The target was a bacterial transcriptional coactivator p15 (PC4) C-terminal domain-containing protein.

Target sequence: MPQPEITFRHGLCSASIFEQEFERGGEKLTVRTVSFQRSYLDKEGNWQQTNSLNVNDIPKAVLVLNKAYEFLTSNSYADASADGE

Starting nanobody, numbered sequentially along the chain: QVQLVESGGGLVQAGGSLRLSCAASGRIRNLVDRGWFRQAPGKEREFVAAIRLSGGTTYYADSVKGRFTISRDNAKNTVYLQMNSLKPEDTAVYYCAATRIYTDDFAPKFFGYWGQGTQVTVSS

Co-folded model of the target and the binder:
């Protein structure tokens, strides 16, 4: 499984950002995607993932997707000078 | 792809102080939080402190608030844990940790990168 570049989690909702490179027609392409998931505990006590939301999850889903959008549309990086890029 | 190296552990008398350091190297871009956890013999690894790299907000376990301070040196990619007023109950292996998950839950399962640990022993 590829590893996300960053994940935004709030409550049981998470948005993960993946970055992959492809070659198509001799050209390198970079694709960034957002994967949204909500975790829940099933009847057997095991954690599962779903894309369905209960009403109380909606604000949490909106929050993590907004954070993902801000990340993808910004070069902001709180500790860029310290990270040694 | 991220290496974390702790230093600064040792033996200290109760009431004393130690400062732990954690240097990070490798692919450190997009790290969200750097922090410290500890594990005493026979116990689960528990959260001690974290710093959110965006904005520098700090978080502490209740058991260490007022005694421990987490800080960072951006130029050295290093975080520190200043431990004052140490108690025998603070005796543990201390682990530096980092994560790419932005969350308010500082459970160990949300941290993907770990150092090897440094022993802190507080004698009475």

All structures and effects described here were computed, and none was measured experimentally.

## Variant 1: positions 30, 100 and 105

Mutating the binder's asparagine 30 to aspartate, arginine 100 to asparagine and aspartate 105 to proline gave a variant that scored below the starting baseline. Asn30 had rested against the target's Phe71, while Arg100 had touched Glu5 and formed a backbone hydrogen bond with Thr7. Losing positive charge near Glu5 may have hurt, but the variant could not be placed reliably and no mutation was isolated.

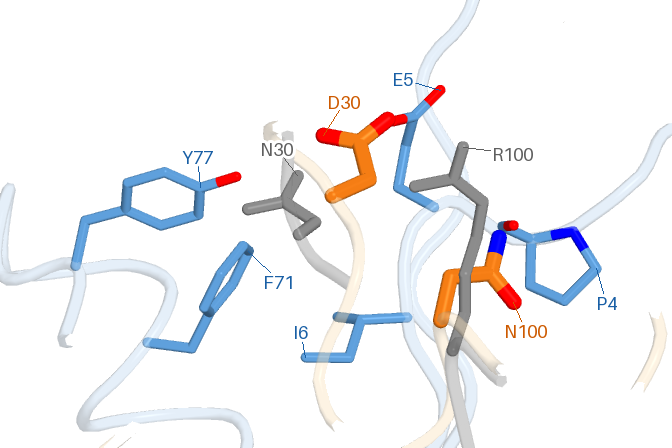
Asparagine 30 to aspartate and arginine 100 to asparagine, laid onto the baseline pose near Glu5 and Phe71, with old side chains gray, new ones orange and target residues blue. In every panel, a dashed line is a polar contact in that particular model; a bond that most other predictions lack is treated as absent in the text.

## Variant 2: position 30

Asparagine 30 to serine, in CDR1, came out behind in the prediction. The shorter side chain may have failed to reach the target's Phe71, although the pose was too uncertain to confirm this.

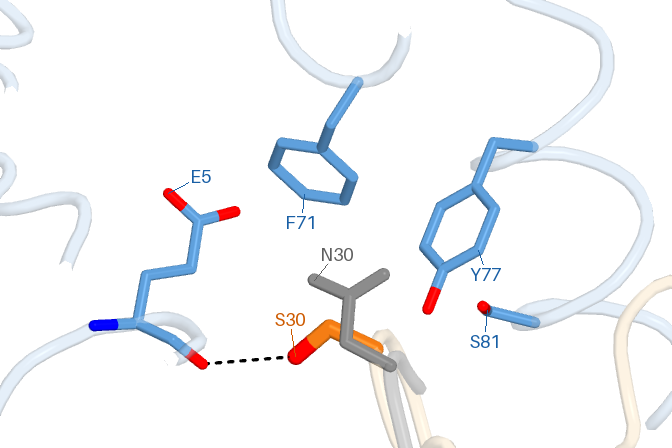
Asparagine 30 to serine, with target Glu5, Phe71 and Tyr77.

## Variant 3: position 29

The predicted effect of arginine 29 to tryptophan was negative. This CDR1 arginine had only grazed the target's Asp83, and the variant had no dependable pose, so the contacts left the result unexplained.

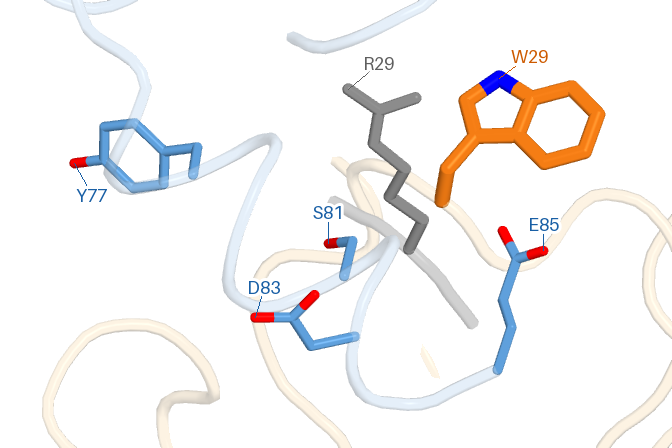
Arginine 29 to tryptophan, with target Tyr77, Asp83 and Glu85.

## Variant 4: positions 28, 30 and 105

Together, isoleucine 28 to leucine, asparagine 30 to valine and aspartate 105 to leucine were predicted to impair binding. The original residues had lain against the target's Asp83 and Phe71 and, marginally, Arg9, respectively. No trustworthy pose emerged to show what their hydrophobic replacements did.

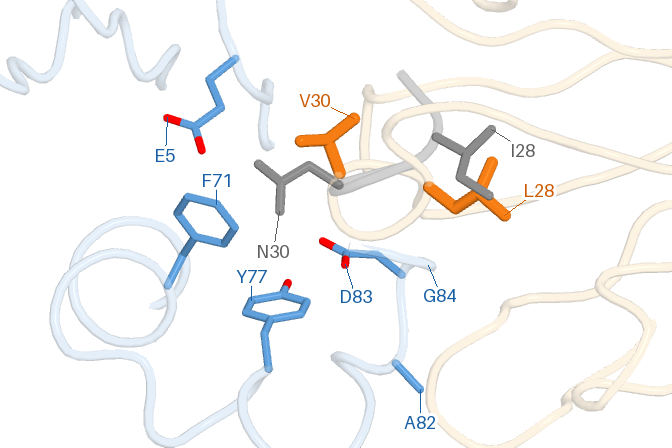
Asparagine 30 to valine and isoleucine 28 to leucine, with target Phe71 and Asp83.

## Variant 5: positions 54, 101 and 102

The combination of serine 54 to methionine, isoleucine 101 to leucine and tyrosine 102 to tryptophan scored far above the baseline and replaced it. In CDR2, Ser54 had made no lasting contact, whereas Met54 reached the target's strand residue Phe8 and helix residues Lys67, Glu70 and Phe71. In CDR3, Leu101 preserved the contacts with Thr7 and Arg9. Trp102 kept the tyrosine's backbone hydrogen bonds to those residues and its packing against Phe8 and Lys67, and also reached Leu63.

The pose shifted as well. The binder's Asn30 moved from Phe71 to Ile6, Val32 gained Phe8, Asp104 formed a hydrogen bond with His10, and Phe110 left Arg9. Fuller coverage of the nonpolar surface between strand and helix plausibly explained the gain, though no single mutation could be credited.

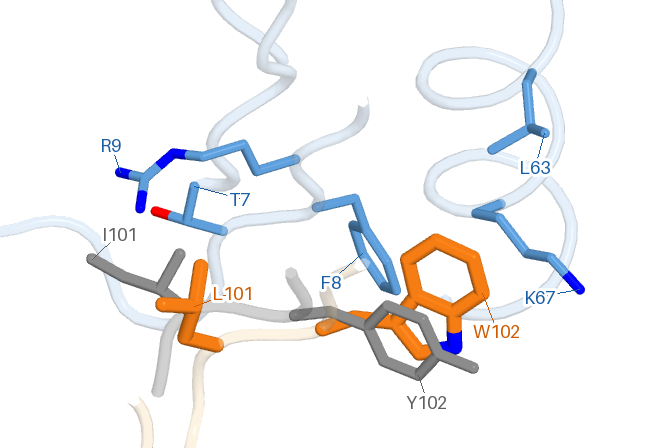
Tyrosine 102 to tryptophan and isoleucine 101 to leucine, with target Thr7, Phe8, Arg9, Leu63 and Lys67.

## Variant 6: positions 27, 29 and 103

With arginine 27 to asparagine, arginine 29 to glutamine and threonine 103 to aspartate, the design fell far behind in the prediction. In the new baseline, Arg29 had formed a salt bridge with the target's Glu19, despite lying near Arg32, while Arg27 and Thr103 had only brushed Glu5 and Arg9. The pose became uncertain, perhaps because CDR1 lost positive charge beside the two glutamates.

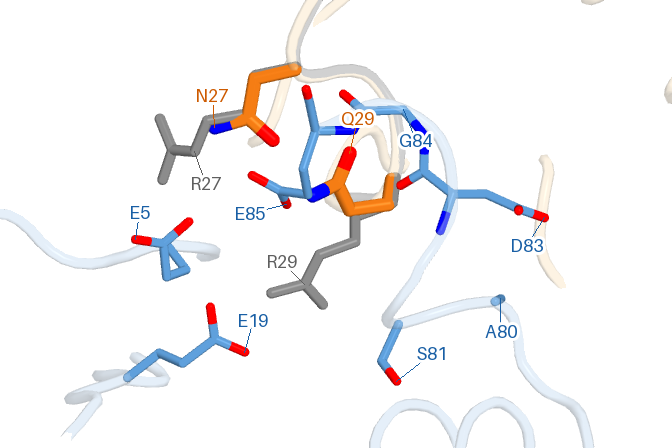
Arginine 29 to glutamine and arginine 27 to asparagine, laid onto the baseline pose near target Glu5 and Glu19.

## Variant 7: position 101

Leucine 101 to histidine had a strongly negative predicted effect, and the model could no longer settle on a pose. A rigid, polar ring may have fitted poorly where leucine had lain across the target's Thr7 and Arg9.

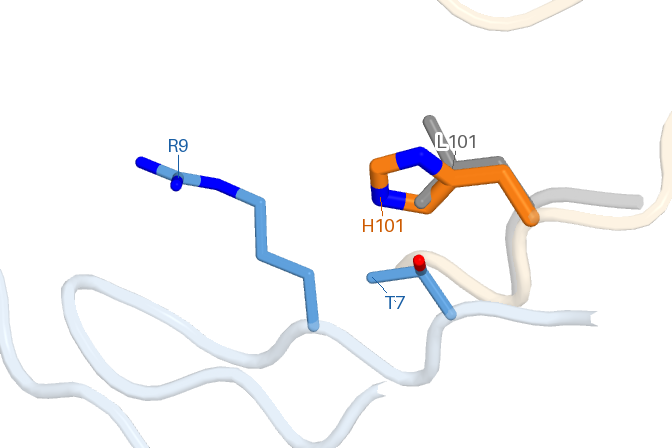
Leucine 101 to histidine, with target Thr7 and Arg9.

## Variant 8: position 104

Aspartate 104 to serine scored far below the baseline. This CDR3 aspartate had rested against the target's His10 and hydrogen-bonded to both it and the Gly11 backbone, whereas serine only skimmed Arg9 and His10. The binder's Val32 and Met54 also lost Phe8, and Met54 lost Lys67, suggesting that the aspartate steadied the wider interface.

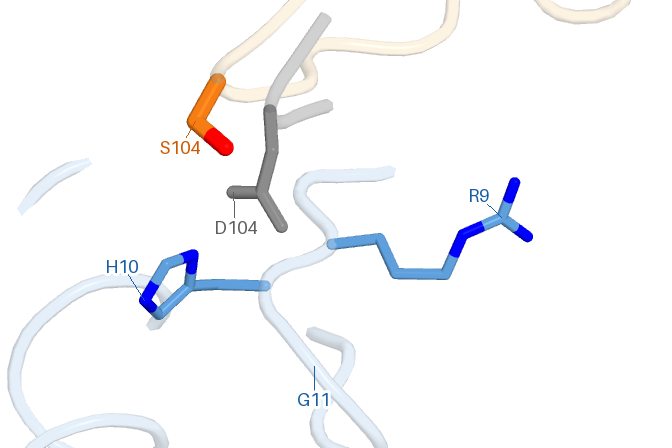
Aspartate 104 to serine, with target Arg9, His10 and Gly11.

## Variant 9: position 104

Aspartate 104 to tyrosine was predicted to impair binding. The ring lay against the target's His10 and Leu63 but made neither hydrogen bond, and Val32 and Met54 lost the same contacts as with serine. Added packing apparently made up for only part of what the carboxylate had provided.

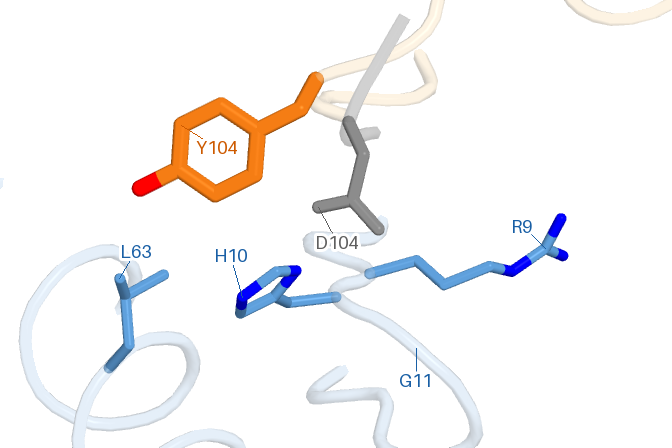
Aspartate 104 to tyrosine, with target His10, Gly11 and Leu63.

## Variant 10: position 101

Leucine 101 to glutamate came out far behind in the prediction. Although glutamate could in principle pair with the target's Arg9, no reliable pose was found. Together with the histidine result, this suggested that the surface of Thr7 and Arg9 preferred an aliphatic partner.

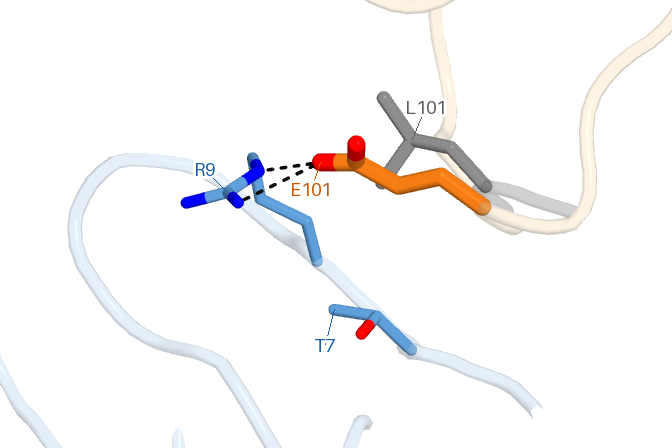
Leucine 101 to glutamate, with target Thr7 and Arg9.

## Variant 11: positions 30, 54 and 100

The predicted effect of asparagine 30 to arginine, methionine 54 to isoleucine and arginine 100 to asparagine was strongly negative. Asn30 had hydrogen-bonded to the target's Glu5, Arg100 had formed a salt bridge with it, and Met54 had spanned Phe8 and the helix. The mutations removed that positive charge at position 100 and shortened the reach at 54, but the variant's placement was uncertain and their effects were inseparable.

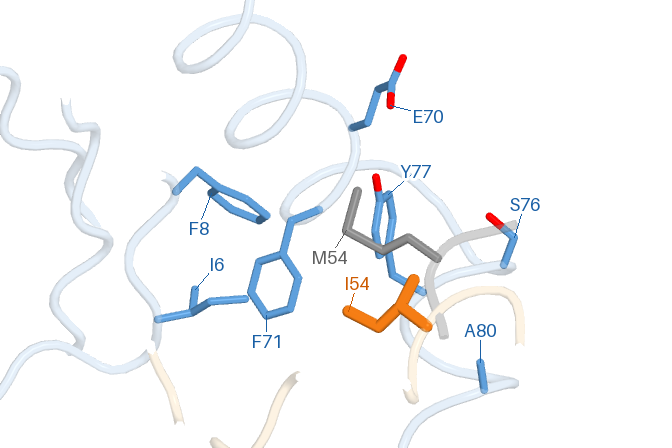
Methionine 54 to isoleucine, with target Phe8, Glu70 and Phe71.

## Variant 12: position 30

On its own, asparagine 30 to arginine also scored far below the baseline, without a credible pose. The site beside the target's Glu5 and Ile6 was possibly too tight for arginine, despite its complementary charge. This mutation could have sufficed to explain the preceding result.

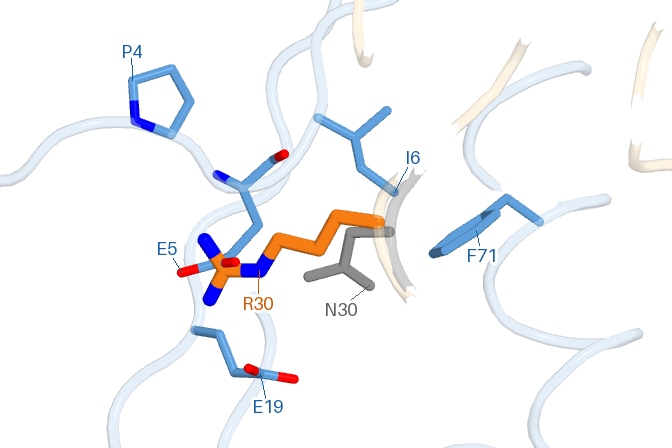
Asparagine 30 to arginine, laid onto the baseline pose near target Glu5 and Ile6.

## Variant 13: positions 28, 30 and 32

Isoleucine 28 to asparagine, asparagine 30 to phenylalanine and valine 32 to tryptophan were together predicted to impair binding severely. Ile28 had made no persistent contact, but Asn30 and Val32 had both sat against the target's Ile6, and Val32 also against Phe8. Two large rings may have crowded this strand, though the pose remained unresolved.

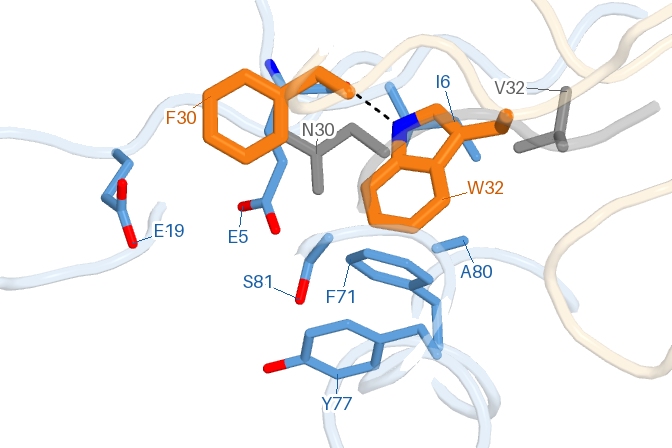
Valine 32 to tryptophan and asparagine 30 to phenylalanine, with target Glu5, Ile6 and Phe71.

## Variant 14: position 102

Tryptophan 102 to alanine came out far behind in the prediction and lacked a well-defined pose. Alanine could in principle keep the backbone hydrogen bonds to the target's Thr7 and Arg9, so the loss probably reflected the missing ring against Phe8, Leu63 and Lys67.

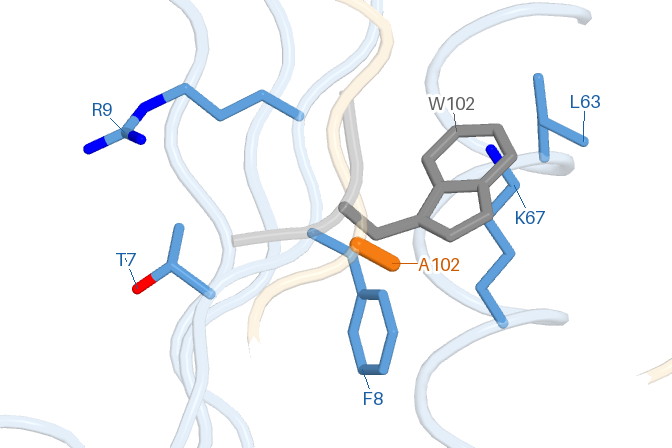
Tryptophan 102 to alanine, with target Phe8, Leu63 and Lys67.

## Variant 15: positions 27, 29 and 103

A variant carrying arginine 27 to isoleucine, arginine 29 to lysine and threonine 103 to aspartate scored far below the baseline and could not be positioned with confidence. Lysine retained the charge with which Arg29 had paired with the target's Glu19, but this was not enough. As in variant 6, both arginines were replaced and Asp103 was introduced, leaving the cause ambiguous.

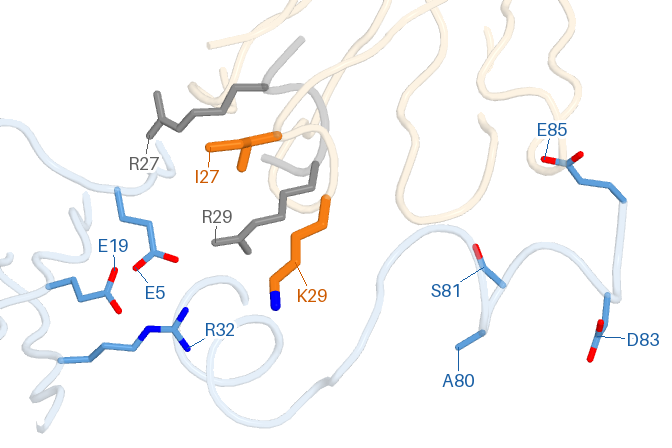
Arginine 29 to lysine and arginine 27 to isoleucine, with target Glu5, Glu19 and Arg32.

## Variant 16: position 30

Asparagine 30 to serine was predicted to improve binding on this baseline and was carried forward. Serine kept the hydrogen bond to the target's Glu5 and the contact with Ile6, and also nestled against Glu5, while the binder's Arg27 gained a salt bridge with Glu19. The same mutation had come out behind in variant 2, when position 30 faced Phe71, so its value seemed to depend on the shifted pose.

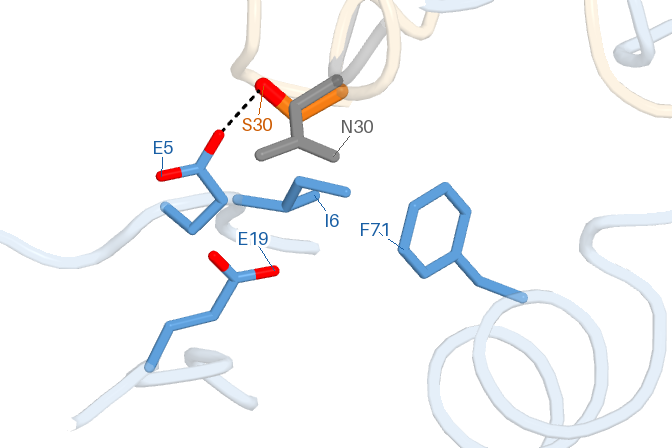
Asparagine 30 to serine, with target Glu5, Ile6 and Glu19.

## The resulting design and the target's preferences

The best design combined Ser30, Met54, Leu101 and Trp102. It scored far above the starting nanobody, and its interface was predicted with moderate confidence.

Final sequence: QVQLVESGGGLVQAGGSLRLSCAASGRIRSLVDRGWFRQAPGKEREFVAAIRLMGGTTYYADSVKGRFTISRDNAKNTVYLQMNSLKPEDTAVYYCAATRLWTDDFAPKFFGYWGQGTQVTVSS

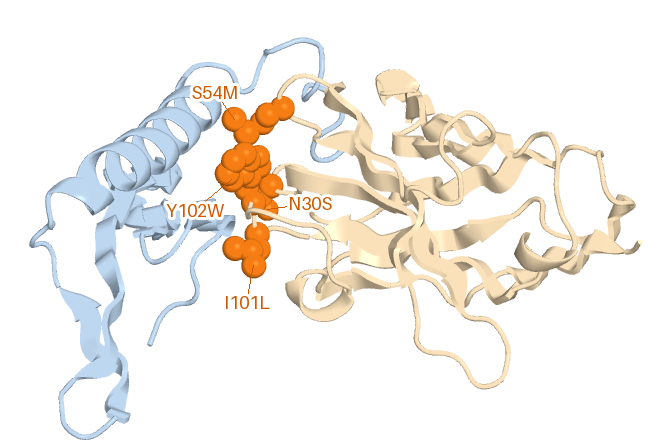
The final complex, with the target pale blue, the binder pale orange and the side chains that differ from the start as orange spheres.

The predictions favored a binder whose CDR3 backbone, at positions 100 and 102, paired with the target strand at Thr7 and Arg9. They favored an aliphatic residue at 101, a large aromatic at 102 against Phe8, Leu63 and Lys67, and aspartate at 104 to hydrogen-bond with His10 and Gly11. Around this core, the best model placed methionine at 54 between Phe8 and the helix, valine at 32 against Ile6 and Phe8, and arginines at 27 and 100 against Glu5, with Arg27 also reaching Glu19, although none of these was tested alone. In this pose, position 30 was best served by a small hydrogen-bonding side chain.

The predictions disfavored bulk at position 30, histidine or glutamate at 101, removal of the ring at 102, loss of the carboxylate at 104, and combinations that stripped CDR1 of its arginines.